# Shaping a minibinder for a bacterial sensory transduction regulator

A phenylalanine sits on a β-strand of the target, an aromatic landmark in a site built from strands, loops and part of a helix. The target is a sensory transduction regulator from Corynebacterium, possibly just one domain of it, and the binder is a 92-residue miniprotein. All structures and outcomes here are computed, and none has been confirmed by experiment.

Target sequence: MSWTHNVAESDPTPVTLSRVEAIFRKNNVECEVDEGGLSTWIQGYFSFFQLLGEKNLVFSVRRENSELDISKLPIVKEWANIRNSRGTVGTCAYEVADGTIRFTVAHAIPVIFGATDQQLEEWILTGTALLVEHLETLNEMLGLAEAGWIRP

Starting binder: MKYKKIFEAIEKISDPDLAARLVVVLFMMLNAAAKGDTRMTFHFFPGGLVEDDYDKFLDVVEEFKKELPDFEITLEVDEENKEYILTTKFIQ

In silico complex, binder last:
Amino acid sequence: MSWTHNVAESDPTPVTLSRVEAIFRKNNVECEVDEGGLSTWIQGYFSFFQLLGEKNLVFSVRRENSELDISKLPIVKEWANIRNSRGTVGTCAYEVADGTIRFTVAHAIPVIFGATDQQLEEWILTGTALLVEHLETLNEMLGLAEAGWIRP
Amino acid sequence: MKYKKIFEAIEKISDPDLAARLVVVLFMMLNAAAKGDTRMTFHFFPGGLVEDDYDKFLDVVEEFKKELPDFEITLEVDEENKEYILTTKFIQ
């Protein structure tokens, strides 16, 4: 009976936006919480978090000026196809309206069984970094196309 | 409780990546009305839709239509790129 094995830090607890907020504050990241969700900035990209029912933590990352001229549509379609067809984190989507393209990347994590603080922090930080990677890939593809290095 | 039939349909998907992507579709539709976005396009890689999940994927799309009547939802096959293209459009 010399020591205890009752370290309960590994017990999952329900996921809430307040816990997400606490993780961002721990990492010195400002965020805003209201009834609609949690907003923050990740590596210069806007990010939004929402609990969808009590079943999924869903979050998105977007570039502030994510509108592209419609001439970029072949590149955006190729990007969405490639990124959505591989890997497990992130769904790329786009909207075409009024001659422009808007795009975003989002991910859903099932949370019905809760999460430990360590799991939740890992999911959020790793998840948002991977979403940013999708956007950085699009930026690279757009830059290469403008330079004539890849064809639409 | 909300969107129960949609989640029940998604839970039948055996590929967790496909299931997560379908939850993202629901998320983006719900936020589109709030942001004034009218139409979203999602590309699903056809080689990643295993035969057993294709019928379940179609069931989820049908539940989207039933549970979200303010959206026009279409599914197209792009044979050149071998992908399925899901388009959602908020019609209010």

Each variant is made from the running best, initially the starting binder, and compared with it. Changes always refer to binder residues.

## 1. F27->Y

Binder F27, on the second helix, rests against target F48, Q50, V58, S60 and A106. The F27->Y form is predicted to perform on a par with the running best and is not kept. Tyrosine retains those contacts and adds hydrogen bonds to target S60 and the F48 backbone. Their benefit may be offset by the cost of taking the hydroxyl out of water.

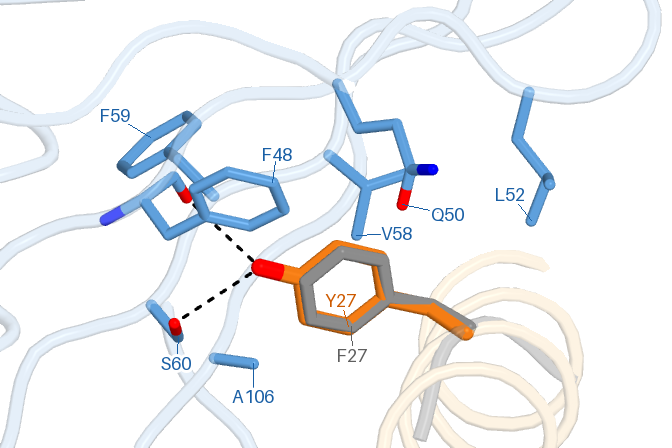
F27->Y beside target F48, Q50, V58, S60 and A106, with the old side chain gray, the new one orange and target residues blue. Each close-up shows one of several predicted models, with close polar atoms joined by dashes; the text counts only contacts that most of the models share.

## 2. F27->E, D78->P and N81->L

Binder F27 covers the patch just described, D78 in the second strand has no stable target contact, and loop residue N81 grazes the target's own N81. Upon these changes, the complex is predicted to form less readily, so they are dropped. E27 reaches only target V58, while P78 and L81 make no lasting contact. Losing the ring is a plausible cause, though this variant cannot separate the three.

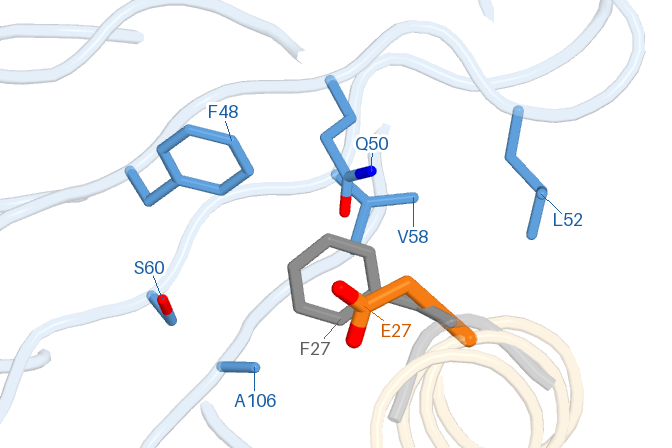
F27->E with target F48, Q50, V58, S60 and A106.

## 3. N31->Q

Farther along the second helix, binder N31 only brushes target F48 and Q50. Consider N31->Q, which tends to improve predicted binding and gives a new running best. Glutamine lies against target F48 and hydrogen-bonds to Q50. Its extra methylene probably brings the amide within reach.

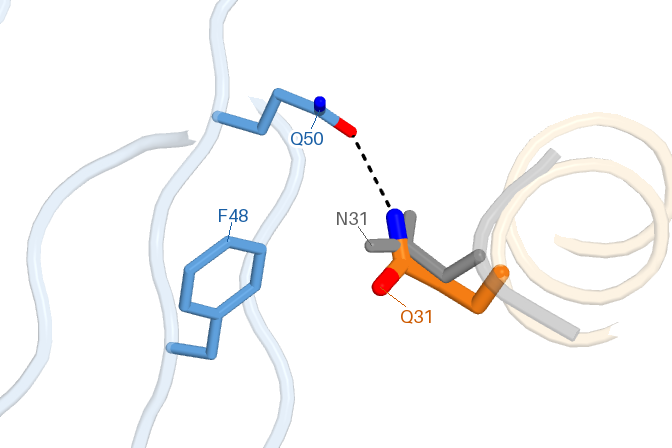
N31->Q next to target F48 and Q50.

## 4. F44->L

Binder F44, in the first strand, has no consistent target contact. If the binder takes on F44->L, its modelled engagement will likely be preserved, and the running best stands. Leucine finds no partner either, which suggests that exchanging these hydrophobic side chains matters little.

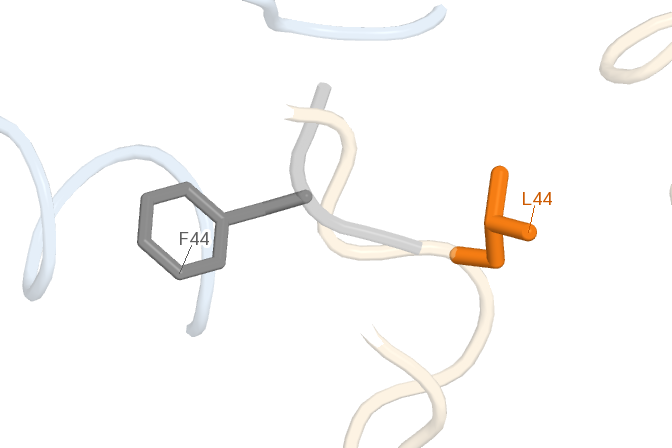
F44->L, with the old binder laid onto the new pose and no target residue near enough to draw.

## 5. V24->H

Binder V24, on the second helix, nestles against target T91, A106, H107 and A108. With V24->H, predicted affinity falls sharply, and the change is discarded. The model cannot place this binder reliably, so its new contacts are unknown. A larger, polar ring probably does not fit where valine sits so close to the sheet.

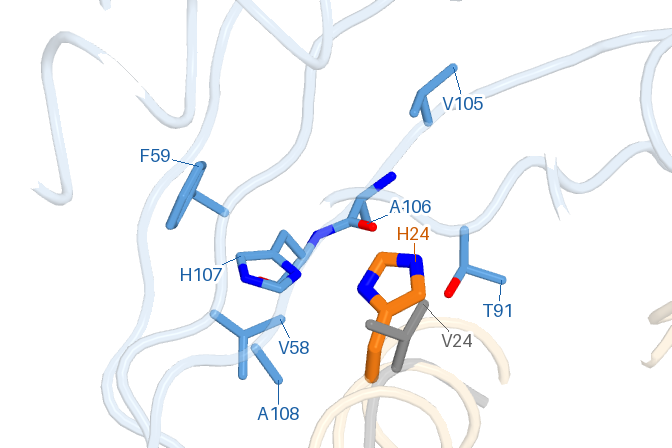
V24->H laid onto the earlier design's pose, near target T91, A106, H107 and A108.

## 6. D17->E, P46->S and G48->E

Binder D17, on the second helix, touches target T88. Binder P46, in the first strand, skims target N84, and G48, in the third helix, has no stable partner. This form is predicted to outperform the running best, and all three changes carry forward.

E17 hydrogen-bonds to the target G87 backbone, E48 meets target S85 and R86 and bonds to the R86 backbone, and S46 makes no lasting contact. Binder R21 also gains a bond to the target T88 backbone. A fuller grip on this loop may explain the gain, but no single change can take the credit.

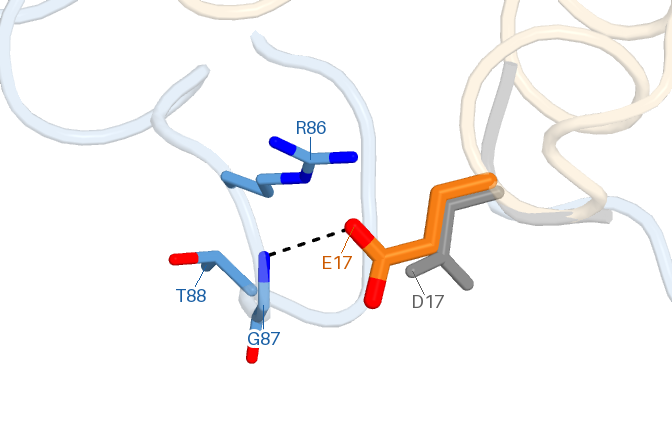
D17->E beside target R86, G87 and T88.

## 7. R21->L

From the second helix, binder R21 hydrogen-bonds to the backbone of target N84, S85, T88 and G90, and to the N84 and T91 side chains. Upon R21->L, the complex is predicted to form far less readily, and arginine stays. Leucine merely touches target T91. Its side chain cannot donate hydrogen bonds, so the loop's carbonyls probably go without a partner.

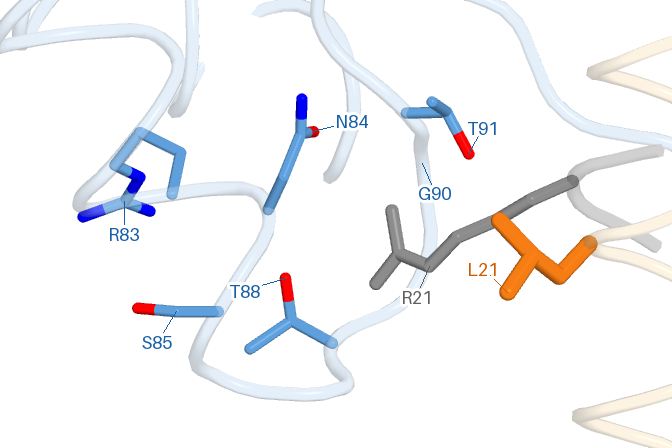
R21->L among target N84, S85, T88, G90 and T91.

## 8. M40->N

Binder M40, in the first strand, leans on target E95. Consider M40->N, which tends to strengthen predicted binding and joins the running best. N40 forms a backbone-to-backbone hydrogen bond with target V96, and binder R39 settles against target E95 and R102. Since the new bond uses the main chain, asparagine may help indirectly, by letting the strands align.

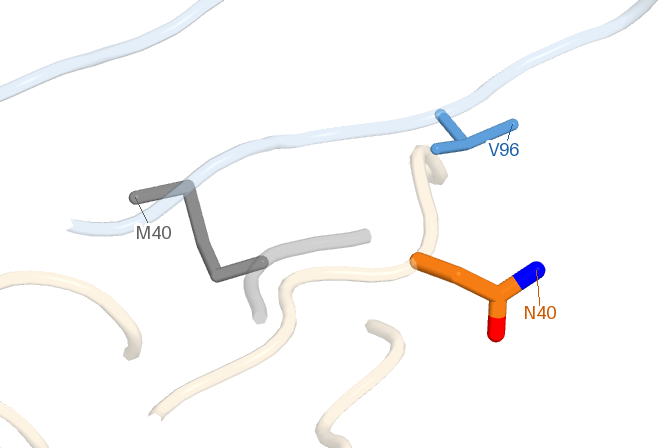
M40->N near target V96, with the old binder laid onto the new pose.

## 9. R21->K, K35->R and E83->D

Binder R21 bonds to the backbone of target N84, S85 and T88. Binder K35, on the second helix, lies near the like charge of target R62, and E83, in the third strand, hydrogen-bonds to target N81. If the binder takes on all three changes, its predicted engagement will likely hold steady, so none is adopted.

K21 bonds to the target G90 backbone, R35 has no stable contact, and D83 only grazes target N81. Lysine may partly stand in for arginine, although gains and losses could be cancelling.

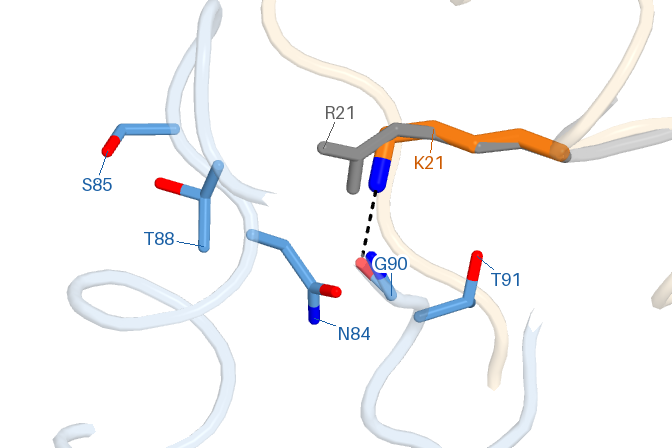
R21->K with target N84, S85, T88 and G90.

## 10. R39->I

Binder R39, in a loop, lies along target E95, V96, A97 and R102, forming a salt bridge with E95 despite the nearby positive charge of R102. With R39->I, predicted affinity drops, and the change is left behind. Isoleucine touches only target E95. It probably lacks both the reach and the charge that suit this surface.

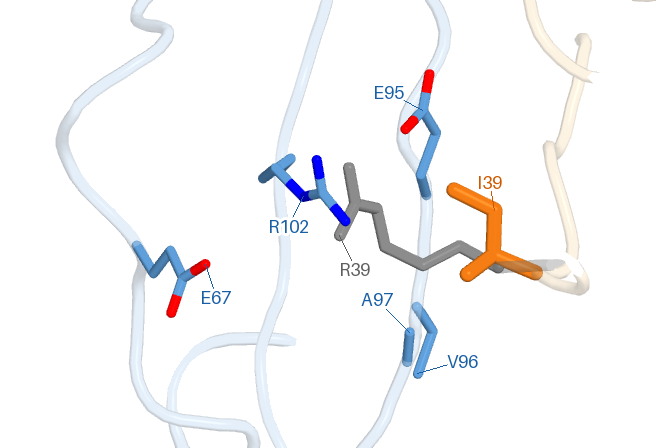
R39->I near target E95, V96, A97 and R102.

## 11. F7->L, V23->H and M28->T

Binder F7, on the first helix, contacts target L52 and G53. On the second helix, V23 meets target N56 and A108, and M28 meets target A93 and T104. This form is predicted to perform far worse than the running best and is set aside. No trustworthy pose emerges. Altering several hydrophobic contacts at once may undo the fit, but the blame cannot be assigned.

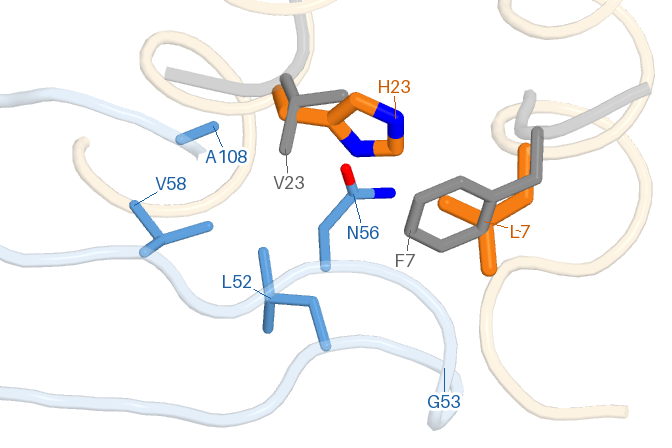
V23->H and F7->L near target L52, G53, N56 and A108.

## 12. F7->Y

Binder F7 again starts against target L52 and G53. Upon F7->Y, the complex is expected to form about as readily, and phenylalanine remains. Tyrosine keeps these contacts and also touches target K55. The ring seems to do the same job, while the hydroxyl finds no hydrogen bond to the target.

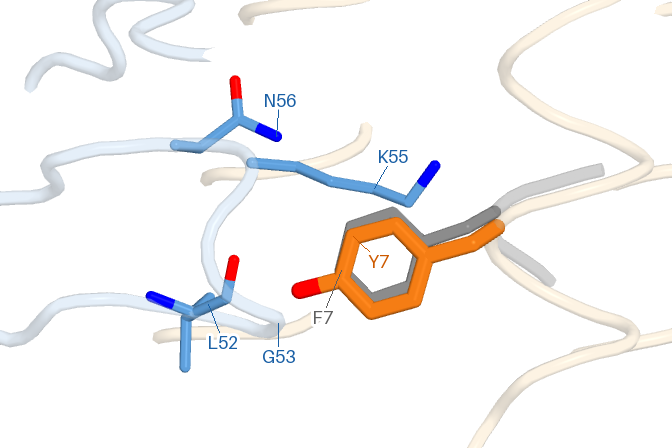
F7->Y beside target L52, G53 and K55.

## 13. R21->Q

Binder R21 still bonds to the backbone of target N84, S85 and T88. Consider R21->Q, which tends to worsen predicted binding and is not retained. Glutamine keeps only the N84 backbone bond, and binder E17 loses its hold on target R86 and G87. Taken with leucine and lysine, this suggests that the loop prefers a long, positively charged hydrogen-bond donor.

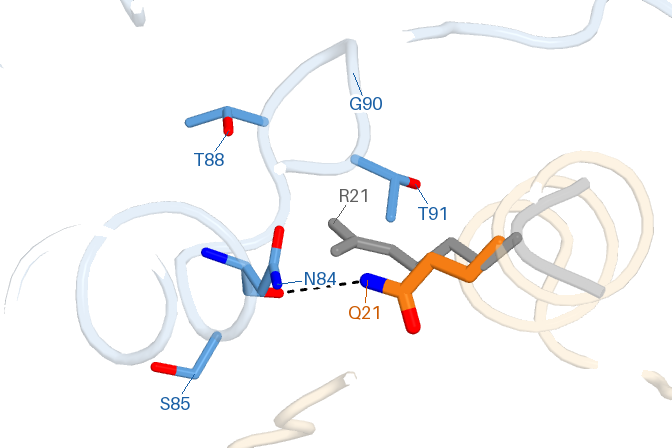
R21->Q with target N84, S85 and T88.

## 14. F27->E

Binder F27 now spans target F48, Q50, L52, V58, S60 and A106. If the binder takes on F27->E alone, its modelled engagement will likely be impaired, so the ring stays. Glutamate touches only target Q50 and V58, and the backbone bond between binder N40 and target V96 disappears. This change suffices for a loss, probably because a carboxylate covers a largely nonpolar patch poorly, whereas tyrosine preserves the ring.

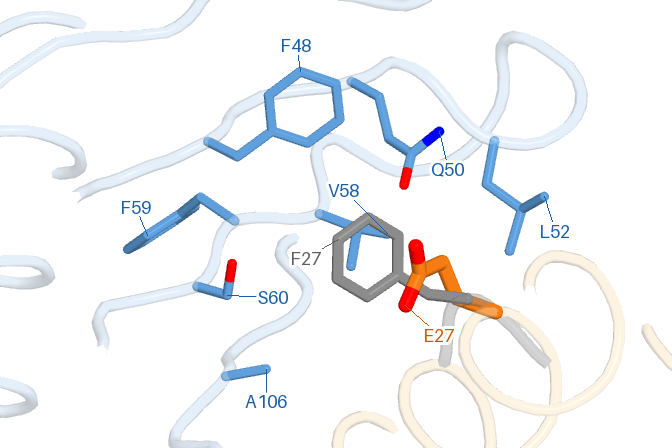
F27->E against target F48, Q50, L52, V58, S60 and A106.

## 15. F44->P

In the current running best, binder F44 touches target N81 and Y94. With F44->P, predicted affinity rises, and the variant becomes the running best. The P44 backbone hydrogen-bonds to target N84, and binder D52 gains a salt bridge with target R86. Leucine made no difference in an earlier background, so proline's restraint on the backbone may matter more than removal of the ring.

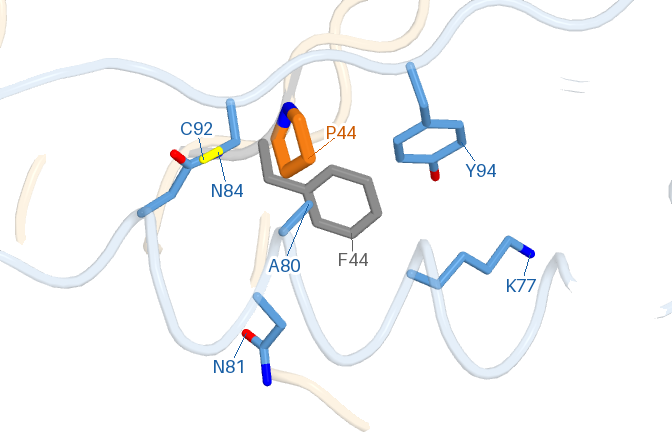
F44->P near target N81, N84 and Y94.

## 16. T41->I

Binder T41, in the first strand, rests on target E95. The T41->I form is predicted to match the running best and is not taken up. Isoleucine makes the same contact. Both side chains are β-branched and suit a strand, which may explain the indifference.

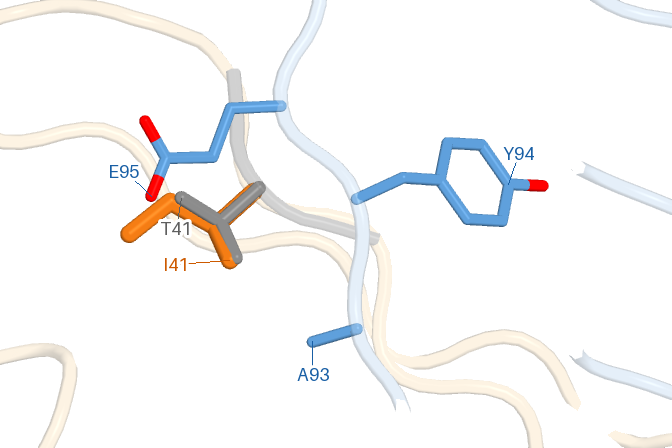
T41->I beside target A93, Y94 and E95.

## What this target wants from a binder

The best design overall is variant 15, carrying D17->E, N31->Q, M40->N, F44->P, P46->S and G48->E. Its interface is modelled with confidence, and it is predicted to bind far better than the starting binder.

Final binder: MKYKKIFEAIEKISDPELAARLVVVLFMMLQAAAKGDTRNTFHPFSGELVEDDYDKFLDVVEEFKKELPDFEITLEVDEENKEYILTTKFIQ

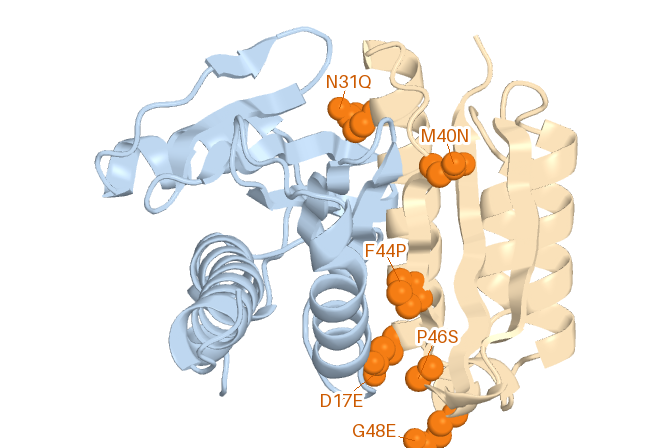
The final complex, with the target pale blue, the binder pale orange and side chains that differ from the start as orange spheres.

The predictions favor a helix laid closely on the target's sheet. It needs a small hydrophobic residue at binder position 24 and an aromatic ring at 27, with glutamine at 31 to reach target F48. Binder F7, V23 and M28 extend this surface and are best kept hydrophobic, although only position 7 is tested alone, where tyrosine serves equally well.

Along the target's N84 to G90 stretch, the predictions favor arginine at binder position 21 to bond with the backbone. Glutamates at 17 and 48 also engage this loop, though their benefit is seen only together with S46. Near the target strand running from Y94 to A97, the preferred residues are arginine at 39 and asparagine at 40, followed by proline at 44, whose backbone bonds to target N84.

The models argue against histidine at 24, glutamate at 27, isoleucine at 39, and leucine or glutamine at 21. An extra contact alone is no guarantee of a predicted gain, as the tyrosines at 7 and 27 show.